# Reading an antibody interface with a Paenibacillus DNA-binding protein

Target, a DNA-binding protein from Paenibacillus: MLSRNELPNNLTAKNIHDFTNIKLRTVYDLMNKSPERGGIPDVFKIGKPLYAPRESFLRWWDEQQEVGRLHKTS

Starting antibody Fv, numbered sequentially along each chain: VH: QVQLQQSGPELVRPGASVKISCKASGYTFTDHIMNWVKQRPGQGLEWIGWIMPRYGVAKYNEKFKGKATLTVDKSSSTAFMQLSSLTSEDSAVYFCATRLGADKEYWGQGTTVTVSS VL: DIVMTQAAFSNPVTLGTSASISCRSSKSLESLLFGDLLYWYLQRPGQSPQLLIYRGSNRFSGVPDRFSGSGSGTDFALRISRVEAEDVGVYYCGQSVELPLTFGTGTKLELK

Backbone model:
């Protein structure tokens, strides 16, 4: 698992997978989910890949360690 | 090695304010959310809120909005909780607590606040 | 708010026998990322709570294997085999599936 300092300034789904061990398909789903529904915030697209800014992702990730806002059945 | 050291007991009067500290050591303070929990004598645990030390951003249980204010000092790795307009209902033991990933959780020793006239 | 329900007292137990403590939540604690976000704590007299079980059934580091967590969704239990005198205290369940984080009212383990 990468340290916070090893993350690029803008993270691809693979970067997030490698950092969190969340399955890649779930990472894509989280990147496409609105922040209001618990998705990763500030996701943007340049060309084909999706990116999340490092600080937006880390803030979201820290919250997930304390509360799992995403319900499996919703 | 991980330790959360809280400030000592407080005896205060109704209507006053008090500020409780929680000094963290043994881990990277800015990487982990700090929680605050209230326990009244003979009663259960109530989550007050948390603060993200890196950003200074807090979230509160609605019951404690206007009562509690959470802050941090990153240079001293210390979290603070201020309780305002104290009443007898605020007499309790207050804990800070943090999770270090999925499988580690640490609690401070507690700070007793006693509100009496 | 998710209500966490526990009985105030366990059935009294004899040292060396087993005890079981139940916890029920008003809403499913199953999360997308981390399974059931249910935690068990022991608070001994005069001490802060200490984590025993995280995410339903996982023992925290240093917790003896005589402690085990079970259940899912809304119904959970903590089992203590071979109860020792040091196990006396109040056991809390807590949830972290949504804010505000909430705890059960606690179950006091009693010895005969």
């Amino acid at each position: 698992m990468l340290s916070r300092n090893e993350l690029p300034n803008n993270l691809t789904a693979k970067n997030i997978h490698d950092f969190t061990n969340i399955k890649l398909r779930t990472v894509y789903d989280l990147m496409n989910k609105s922040p209001e529904r618990g998705g990763i915030p500030d996701v943007f697209k340049i060309g084909k890949p999706l990116y999340a800014p490092r600080e937006s992702f880390l803030r979201w990730w820290d919250e997930q360690q304390e509360v799992g806002r995403l319900h499996k059945t919703s | 090695q991980v330790q959360l050291q809280q400030s000592g007991p407080e005896l205060v009067r109704p209507g006053a304010s008090v500020k409780i500290s929680c000094k963290a050591s043994g881990y990277t303070f800015t990487d982990h959310i700090m929680n605050w929990v209230k326990q009244r004598p003979g009663q259960g645990l109530e989550w007050i809120g948390w603060i993200m030390p890196r950003y200074g951003v807090a979230k509160y249980n609605e019951k404690f909005k206007g009562k509690a204010t959470l802050t941090v000092d990153k240079s001293s790795s210390t979290a603070f909780m201020q309780l305002s307009s104290l009443t007898s209902e605020d007499s309790a033991v207050y804990f800070c607590a943090t999770r270090l990933g999925a499988d580690k959780e640490y609690w401070g020793q507690g700070t007793t606040v006693t509100v009496s006239s | 708010d998710i209500v966490m329900t526990q009985a105030a007292f366990s059935n009294p137990v004899t040292l060396g026998t087993s005890a079981s403590i139940s916890c029920r939540s008003s809403k499913s604690l199953e999360s997308l990322l981390f399974g059931d976000l249910l935690y068990w704590y022991l608070q001994r007299p005069g001490q802060s709570p200490q984590l025993l079980i995280y995410r339903g059934s996982n023992r925290f580091s240093g917790v003896p294997d005589r402690f085990s967590g079970s259940g899912s969704g809304t119904d959970f239990a903590l089992r203590i085999s071979r109860v020792e005198a040091e196990d006396v205290g109040v056991y809390y369940c807590g949830q972290s599936v949504e804010l505000p984080l909430t705890f059960g009212t606690g179950t006091k383990l009693e010895l005969k």

Every structure and every effect on binding described here comes from computation, not from experiment.

## Hydrophobic contacts in both chains

Problem: The baseline, the best design so far, is the starting Fv. Its light Leu33 rests against target Ile22 and Leu70, and light Leu37 against target Gly68. Give a verdict on light L33V with light L37I: is predicted binding tighter, looser or the same?

Solution: Much looser, and the model cannot place the variant reliably. Both new side chains branch close to the backbone, and valine is also shorter, so they may fit poorly where leucine lay. The baseline stays.

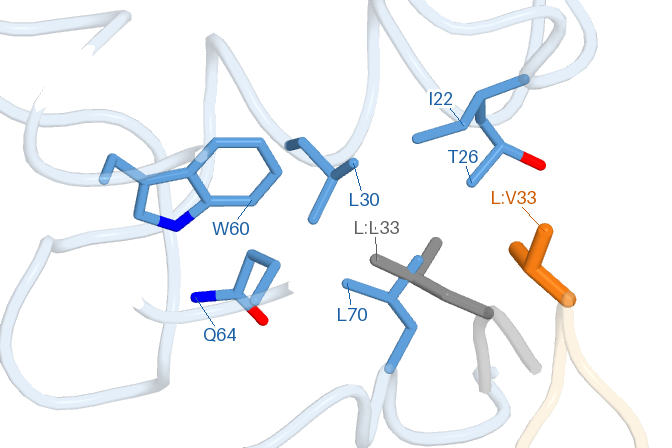
Light L33V near target Ile22, Trp60 and Leu70, with the old side chain gray, the new one orange and target residues blue. In every panel, a dashed line is a polar contact in that particular model; the text goes by what most predictions agree on, which may be fewer bonds.

Problem: Heavy Asp31 forms a salt bridge with target Arg4, and heavy Trp50 lies against target Glu63, Glu66 and Val67. With heavy D31Q and W50K, is predicted binding stronger or weaker?

Solution: Far weaker, with no dependable structure, so both mutations are dropped. Glutamine lacks the charge that paired with the arginine, and lysine lacks tryptophan's broad face. Either loss could be responsible.

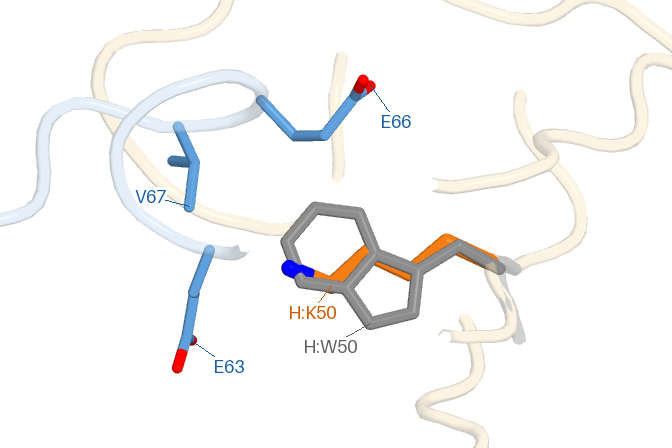
Heavy W50K, overlaid on the baseline's pose, beside target Glu63, Glu66 and Val67.

## Around target Glu66

Problem: Heavy Asn35 hydrogen-bonds to target Glu66. Light Leu32 touches target Leu70 and shares a backbone hydrogen bond with it. Judge the variant with heavy N35R and light L32R: does predicted binding drop?

Solution: No, it climbs, and this variant becomes the baseline. Heavy Arg35 makes a salt bridge with target Glu66, and light Arg32 with target Asp29, despite the like charge of target Lys33 nearby. Heavy Trp50 and Lys59 trade target Glu63 for Leu70. The new charge pairs probably explain the gain, though their shares are unknown.

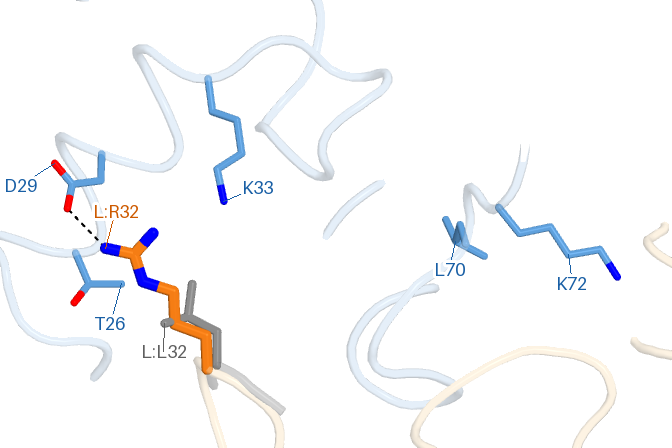
Light L32R among target Asp29, Lys33 and Leu70.

Problem: Heavy Ile33 sits against target Asp62, Glu63 and Glu66, while heavy Ala102 grazes target Gln65. Do heavy I33Q and A102L make predicted binding tighter, looser or the same?

Solution: Looser by a wide margin, and no convincing complex emerges. Glutamine may not reproduce isoleucine's compact packing, or leucine may be too large for alanine's place. Neither is kept.

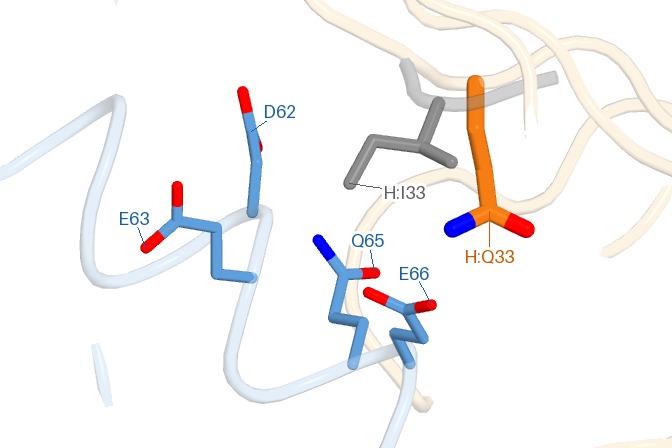
Heavy I33Q next to target Asp62, Glu63 and Glu66.

Problem: Heavy Arg35 pairs with target Glu66, and light Ser96 bonds backbone to backbone with target Gly68. Pick the word for predicted binding after heavy R35K and light S96L: stronger or weaker?

Solution: Weaker, so the baseline stands. The salt bridge and backbone bond survive, and light Leu96 leans on target Glu66, but heavy Ile33 loses target Asp62. Lysine offers fewer hydrogen bonds than arginine, and leucine may be an awkward neighbour for a carboxylate.

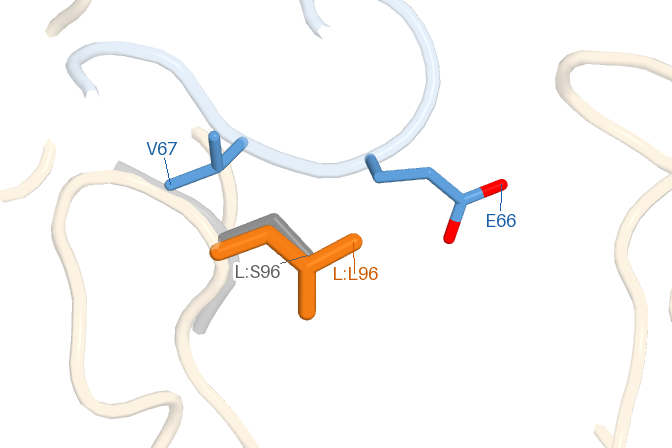
Light S96L beside target Glu66 and Val67.

## The light-chain loops and the target's tail

Problem: Light Val97 makes a backbone hydrogen bond with target Arg69, and light Leu99 covers target Val67 and Leu70. Does predicted binding drop with light V97I and L99V?

Solution: Yes, it drops, and the pair is set aside. Light Ile97 keeps the bond and reaches target His71, while light Glu30 engages target Lys72. However, light Val99, heavy Trp50 and heavy Lys59 all lose target Leu70, which plausibly outweighs those gains.

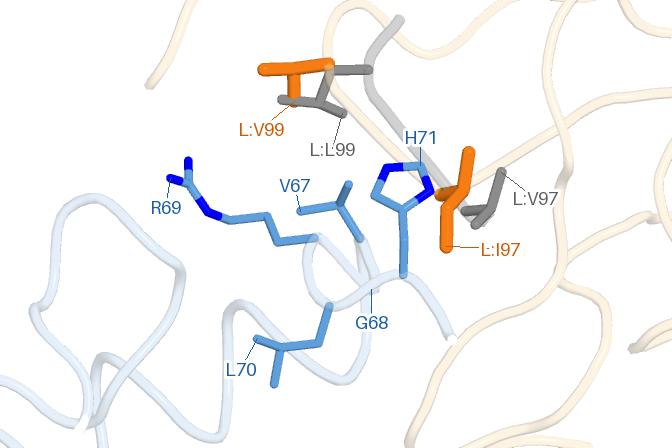
Light V97I and L99V along target Val67, Arg69, Leu70 and His71.

Problem: Light Leu33 now nestles against target Ile22 and Trp60, and light Ser96 holds the backbone of target Gly68. What is the verdict on light L33F with S96K: tighter, looser or unchanged in the prediction?

Solution: Much looser, with the binding position left uncertain, so the baseline remains. Phenylalanine may overfill leucine's niche, or a long, charged lysine may not fit serine's place.

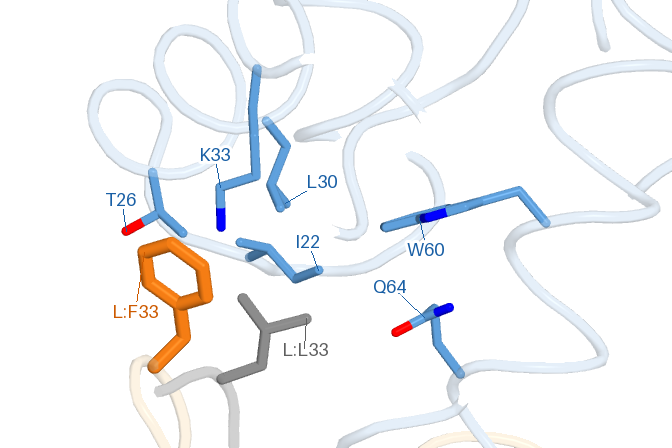
Light L33F near target Ile22, Trp60 and Gln64.

Problem: Heavy Trp50 spans target Glu66, Val67 and Leu70, and light Leu33 meets target Ile22 and Trp60. Should heavy W50Y with light L33D be predicted to bind more strongly or more weakly?

Solution: Far more weakly, and both are discarded. The model settles on no clear arrangement. Tyrosine offers a smaller ring, and aspartate puts a charge against hydrophobic side chains, where shedding its water would probably be costly.

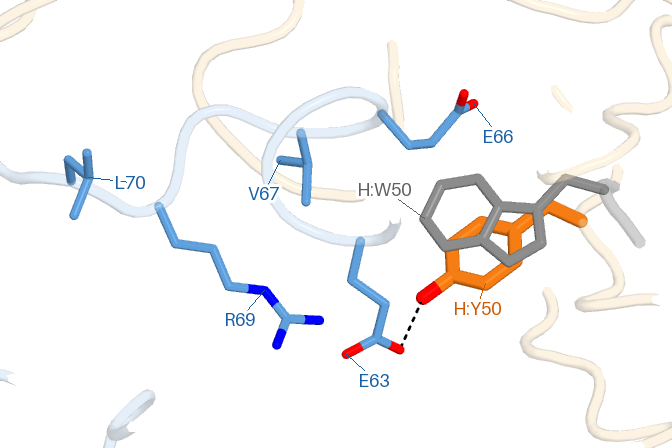
Heavy W50Y facing target Glu66, Val67 and Leu70.

Problem: Heavy Val57 has no lasting contact with the target, and light Ser96 has its backbone bond to target Gly68. Judge heavy V57L with light S96H: does predicted binding fall?

Solution: No, it rises, and both mutations join the baseline. Heavy Leu57 just brushes target Arg59. Light His96 keeps the bond to Gly68 and adds one to the backbone of target Glu66. A compact polar ring may suit this spot better than leucine or lysine, although the partner mutations differ each time.

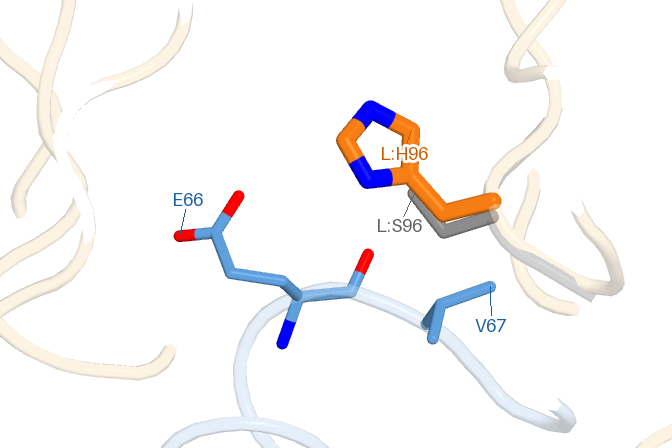
Light S96H beside target Glu66 and Val67.

## Target Glu66, Val67 and the flanking contacts

Problem: Heavy Arg35 pairs with target Glu66, and heavy Trp50 lies over target Glu66, Val67 and Leu70. Give a verdict on heavy R35E and W50D: tighter, looser or the same predicted binding?

Solution: Far looser, with no trustworthy complex, so nothing carries forward. The new acids would be expected to repel target Glu66, and aspartate cannot supply tryptophan's hydrophobic cover.

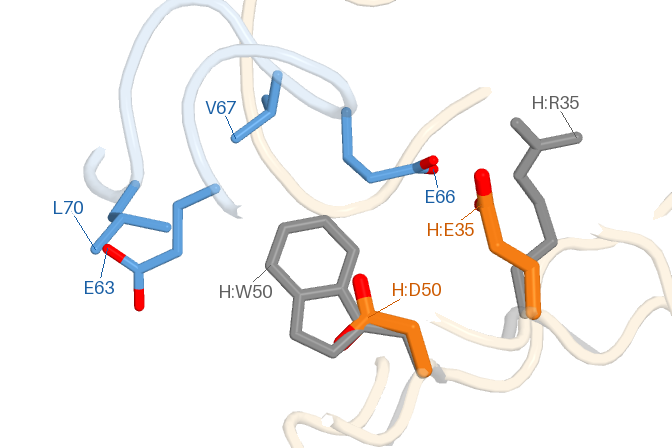
Heavy W50D and R35E, overlaid on the baseline's pose, near target Glu63, Glu66, Val67 and Leu70.

Problem: Light Val97 bonds to the backbone of target Gly68 and Arg69, and light Leu101 presses on target Val67. After light V97L and L101I, is predicted binding stronger or weaker?

Solution: Weaker, and the baseline is retained. Light Leu97 touches target His71 but loses the backbone bonds. Light Ile101 leaves target Val67 and only skims Glu66. Shape seems to matter here even when hydrophobic character is preserved.

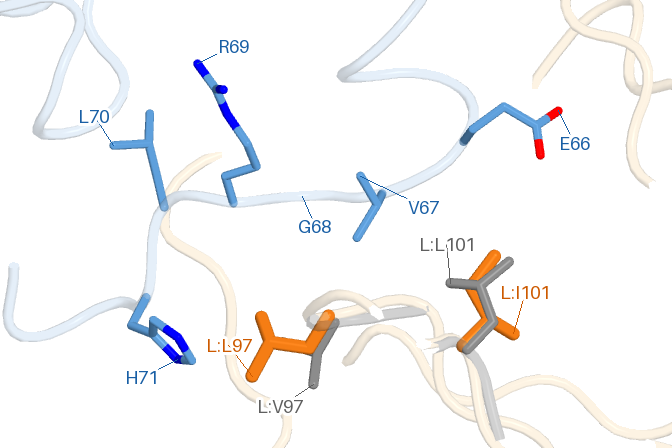
Light V97L and L101I around target Val67, Gly68, Arg69 and His71.

Problem: Heavy Arg54 makes only glancing contact with target Glu55. Light Arg32 pairs with target Asp29, close to Lys33. Do heavy R54Y and light R32T lower predicted binding?

Solution: Yes, it drops, so both arginines stay. Heavy Tyr54 does no more than graze target Glu55, and light Thr32 merely brushes target Lys33. The lost salt bridge may cost more than easing the repulsion saves. Heavy Asp31 also loses its packing and backbone bond with target Arg4.

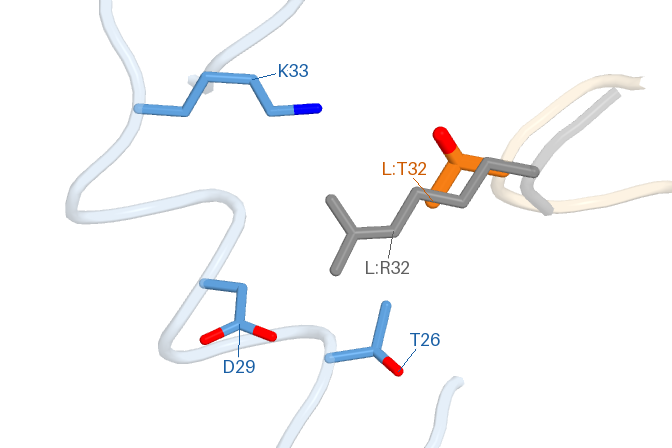
Light R32T near target Thr26, Asp29 and Lys33.

Problem: Light Val97 holds the backbone of target Gly68 and Arg69. Light Leu99 also bonds to Arg69 and covers target Val67 and Leu70. With light V97I and L99W, is predicted binding tighter, looser or the same?

Solution: Much looser, with no reliable placement, and the variant is rejected. V97I still allowed a defined complex when paired earlier with L99V, so the bulky tryptophan is the likelier obstacle.

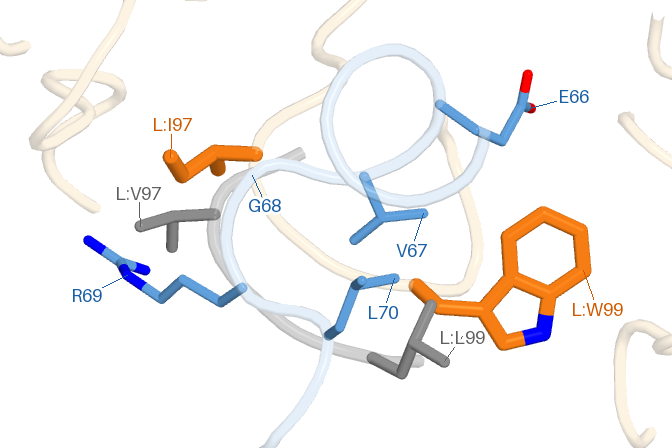
Light V97I and L99W alongside target Val67, Gly68, Arg69 and Leu70.

Problem: Heavy Arg99 hydrogen-bonds to the backbone of target Gln65, and light His96 to that of target Glu66 and Gly68. Choose the word for predicted binding with heavy R99L and light H96F: stronger or weaker?

Solution: Weaker by far, and the complex is poorly defined. Neither new side chain can donate a hydrogen bond, which may leave target backbone oxygens buried without partners. The baseline is unchanged.

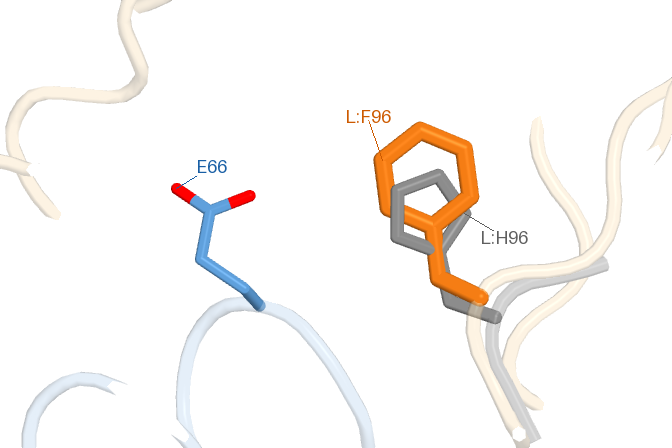
Light H96F next to target Glu66.

## CDR-H2 and the target helix

Problem: Heavy Tyr55 hydrogen-bonds to target Glu55 and rests on Arg59. Light Phe60 makes no consistent target contact. Judge heavy Y55W with light F60A: does predicted binding drop?

Solution: No, it climbs sharply, making this the baseline. Heavy Trp55 keeps the hydrogen bond and spreads across target Glu55, Leu58 and Arg59. Heavy Arg54 gains a salt bridge with target Glu55, though it also nears the target's own Arg54, and light Leu33 reaches target Gln64. Light Ala60 stays out of contact, so the larger ring is the probable cause, but it is not tested alone.

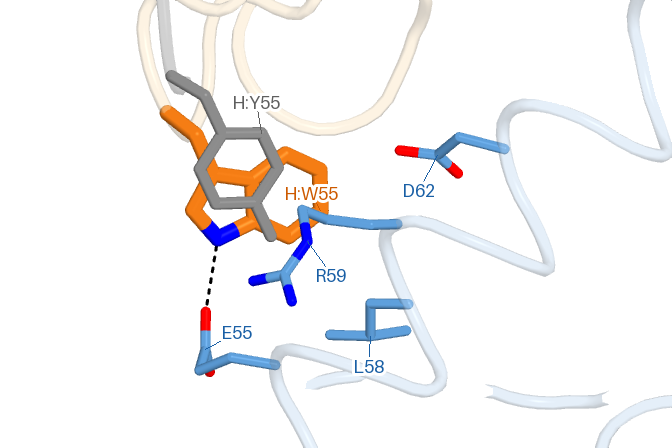
Heavy Y55W against target Glu55, Leu58 and Arg59.

Problem: Heavy Leu57 lightly touches target Arg59, and light Leu101 sits on target Val67. Give a verdict on heavy L57E with light L101P: is predicted binding tighter, looser or the same?

Solution: Far looser, so neither is adopted. Heavy Glu57 forms a salt bridge with target Arg59, but light Pro101 has no steady hold on the target. Losing the packing on Val67, perhaps with a distorted loop, may overwhelm any benefit from the charge pair.

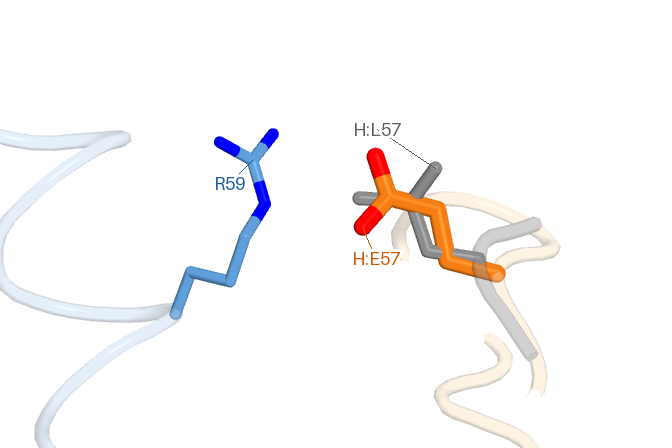
Heavy L57E beside target Arg59.

Problem: Heavy Trp55 bonds to target Glu55 and covers Glu55, Leu58 and Arg59. Light Leu37 skims target Val67 and Gly68. Do heavy W55H and light L37T make predicted binding stronger or weaker?

Solution: Much weaker, and the baseline stays. Heavy His55 retains only target Arg59, and light Thr37 falls out of contact. Light Lys27 and Val97 also lose their bonds to the backbone of target Thr73 and Gly68, respectively. The smaller ring probably covers too little helix, though the threonine may share the blame.

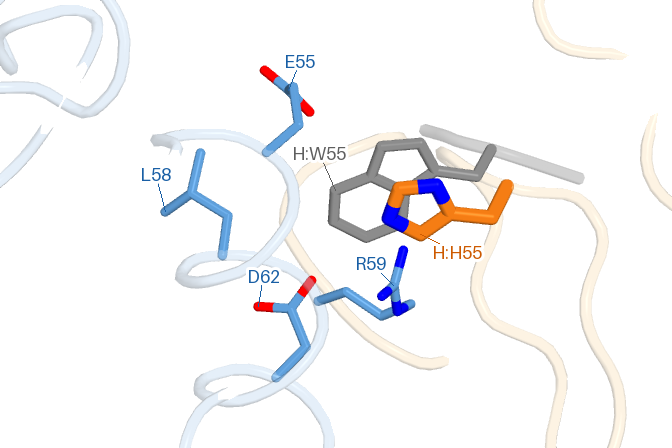
Heavy W55H near target Glu55, Leu58 and Arg59.

## What this target wants from a binder

The best design carries heavy N35R, Y55W and V57L with light L32R, F60A and S96H. It is predicted to bind far better than the start, with a confidently modelled interface.

Final design: VH: QVQLQQSGPELVRPGASVKISCKASGYTFTDHIMRWVKQRPGQGLEWIGWIMPRWGLAKYNEKFKGKATLTVDKSSSTAFMQLSSLTSEDSAVYFCATRLGADKEYWGQGTTVTVSS VL: DIVMTQAAFSNPVTLGTSASISCRSSKSLESRLFGDLLYWYLQRPGQSPQLLIYRGSNRASGVPDRFSGSGSGTDFALRISRVEAEDVGVYYCGQHVELPLTFGTGTKLELK

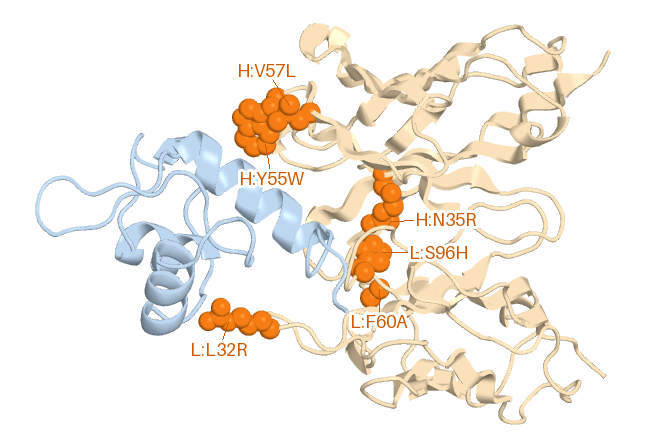
The whole final complex, with the target pale blue, the binder pale orange and the side chains that differ from the start as orange spheres.

The predictions favor arginine at heavy 35 and light 32, facing target Glu66 and Asp29, with heavy Asp31 answering target Arg4. They favor a large ring that can also hydrogen-bond at heavy 55, where tryptophan covers target Glu55, Leu58 and Arg59.

They also favor closely fitted hydrophobic side chains: heavy Trp50 and light Leu99 and Leu101 around target Val67 and Leu70, light Leu33 against target Ile22 and Trp60, and heavy Ile33 against target Asp62 and Glu66. The target's backbone from Gln65 to Arg69 is best served by hydrogen bonds from heavy Arg99 and light His96, Val97 and Leu99.

The predictions argue against acids beside target Glu66, smaller replacements for either tryptophan, nonpolar substitutes for the hydrogen-bond donors, and resizing or rebranching the fitted leucines. Because the mutations come in pairs, each single-position preference remains an inference.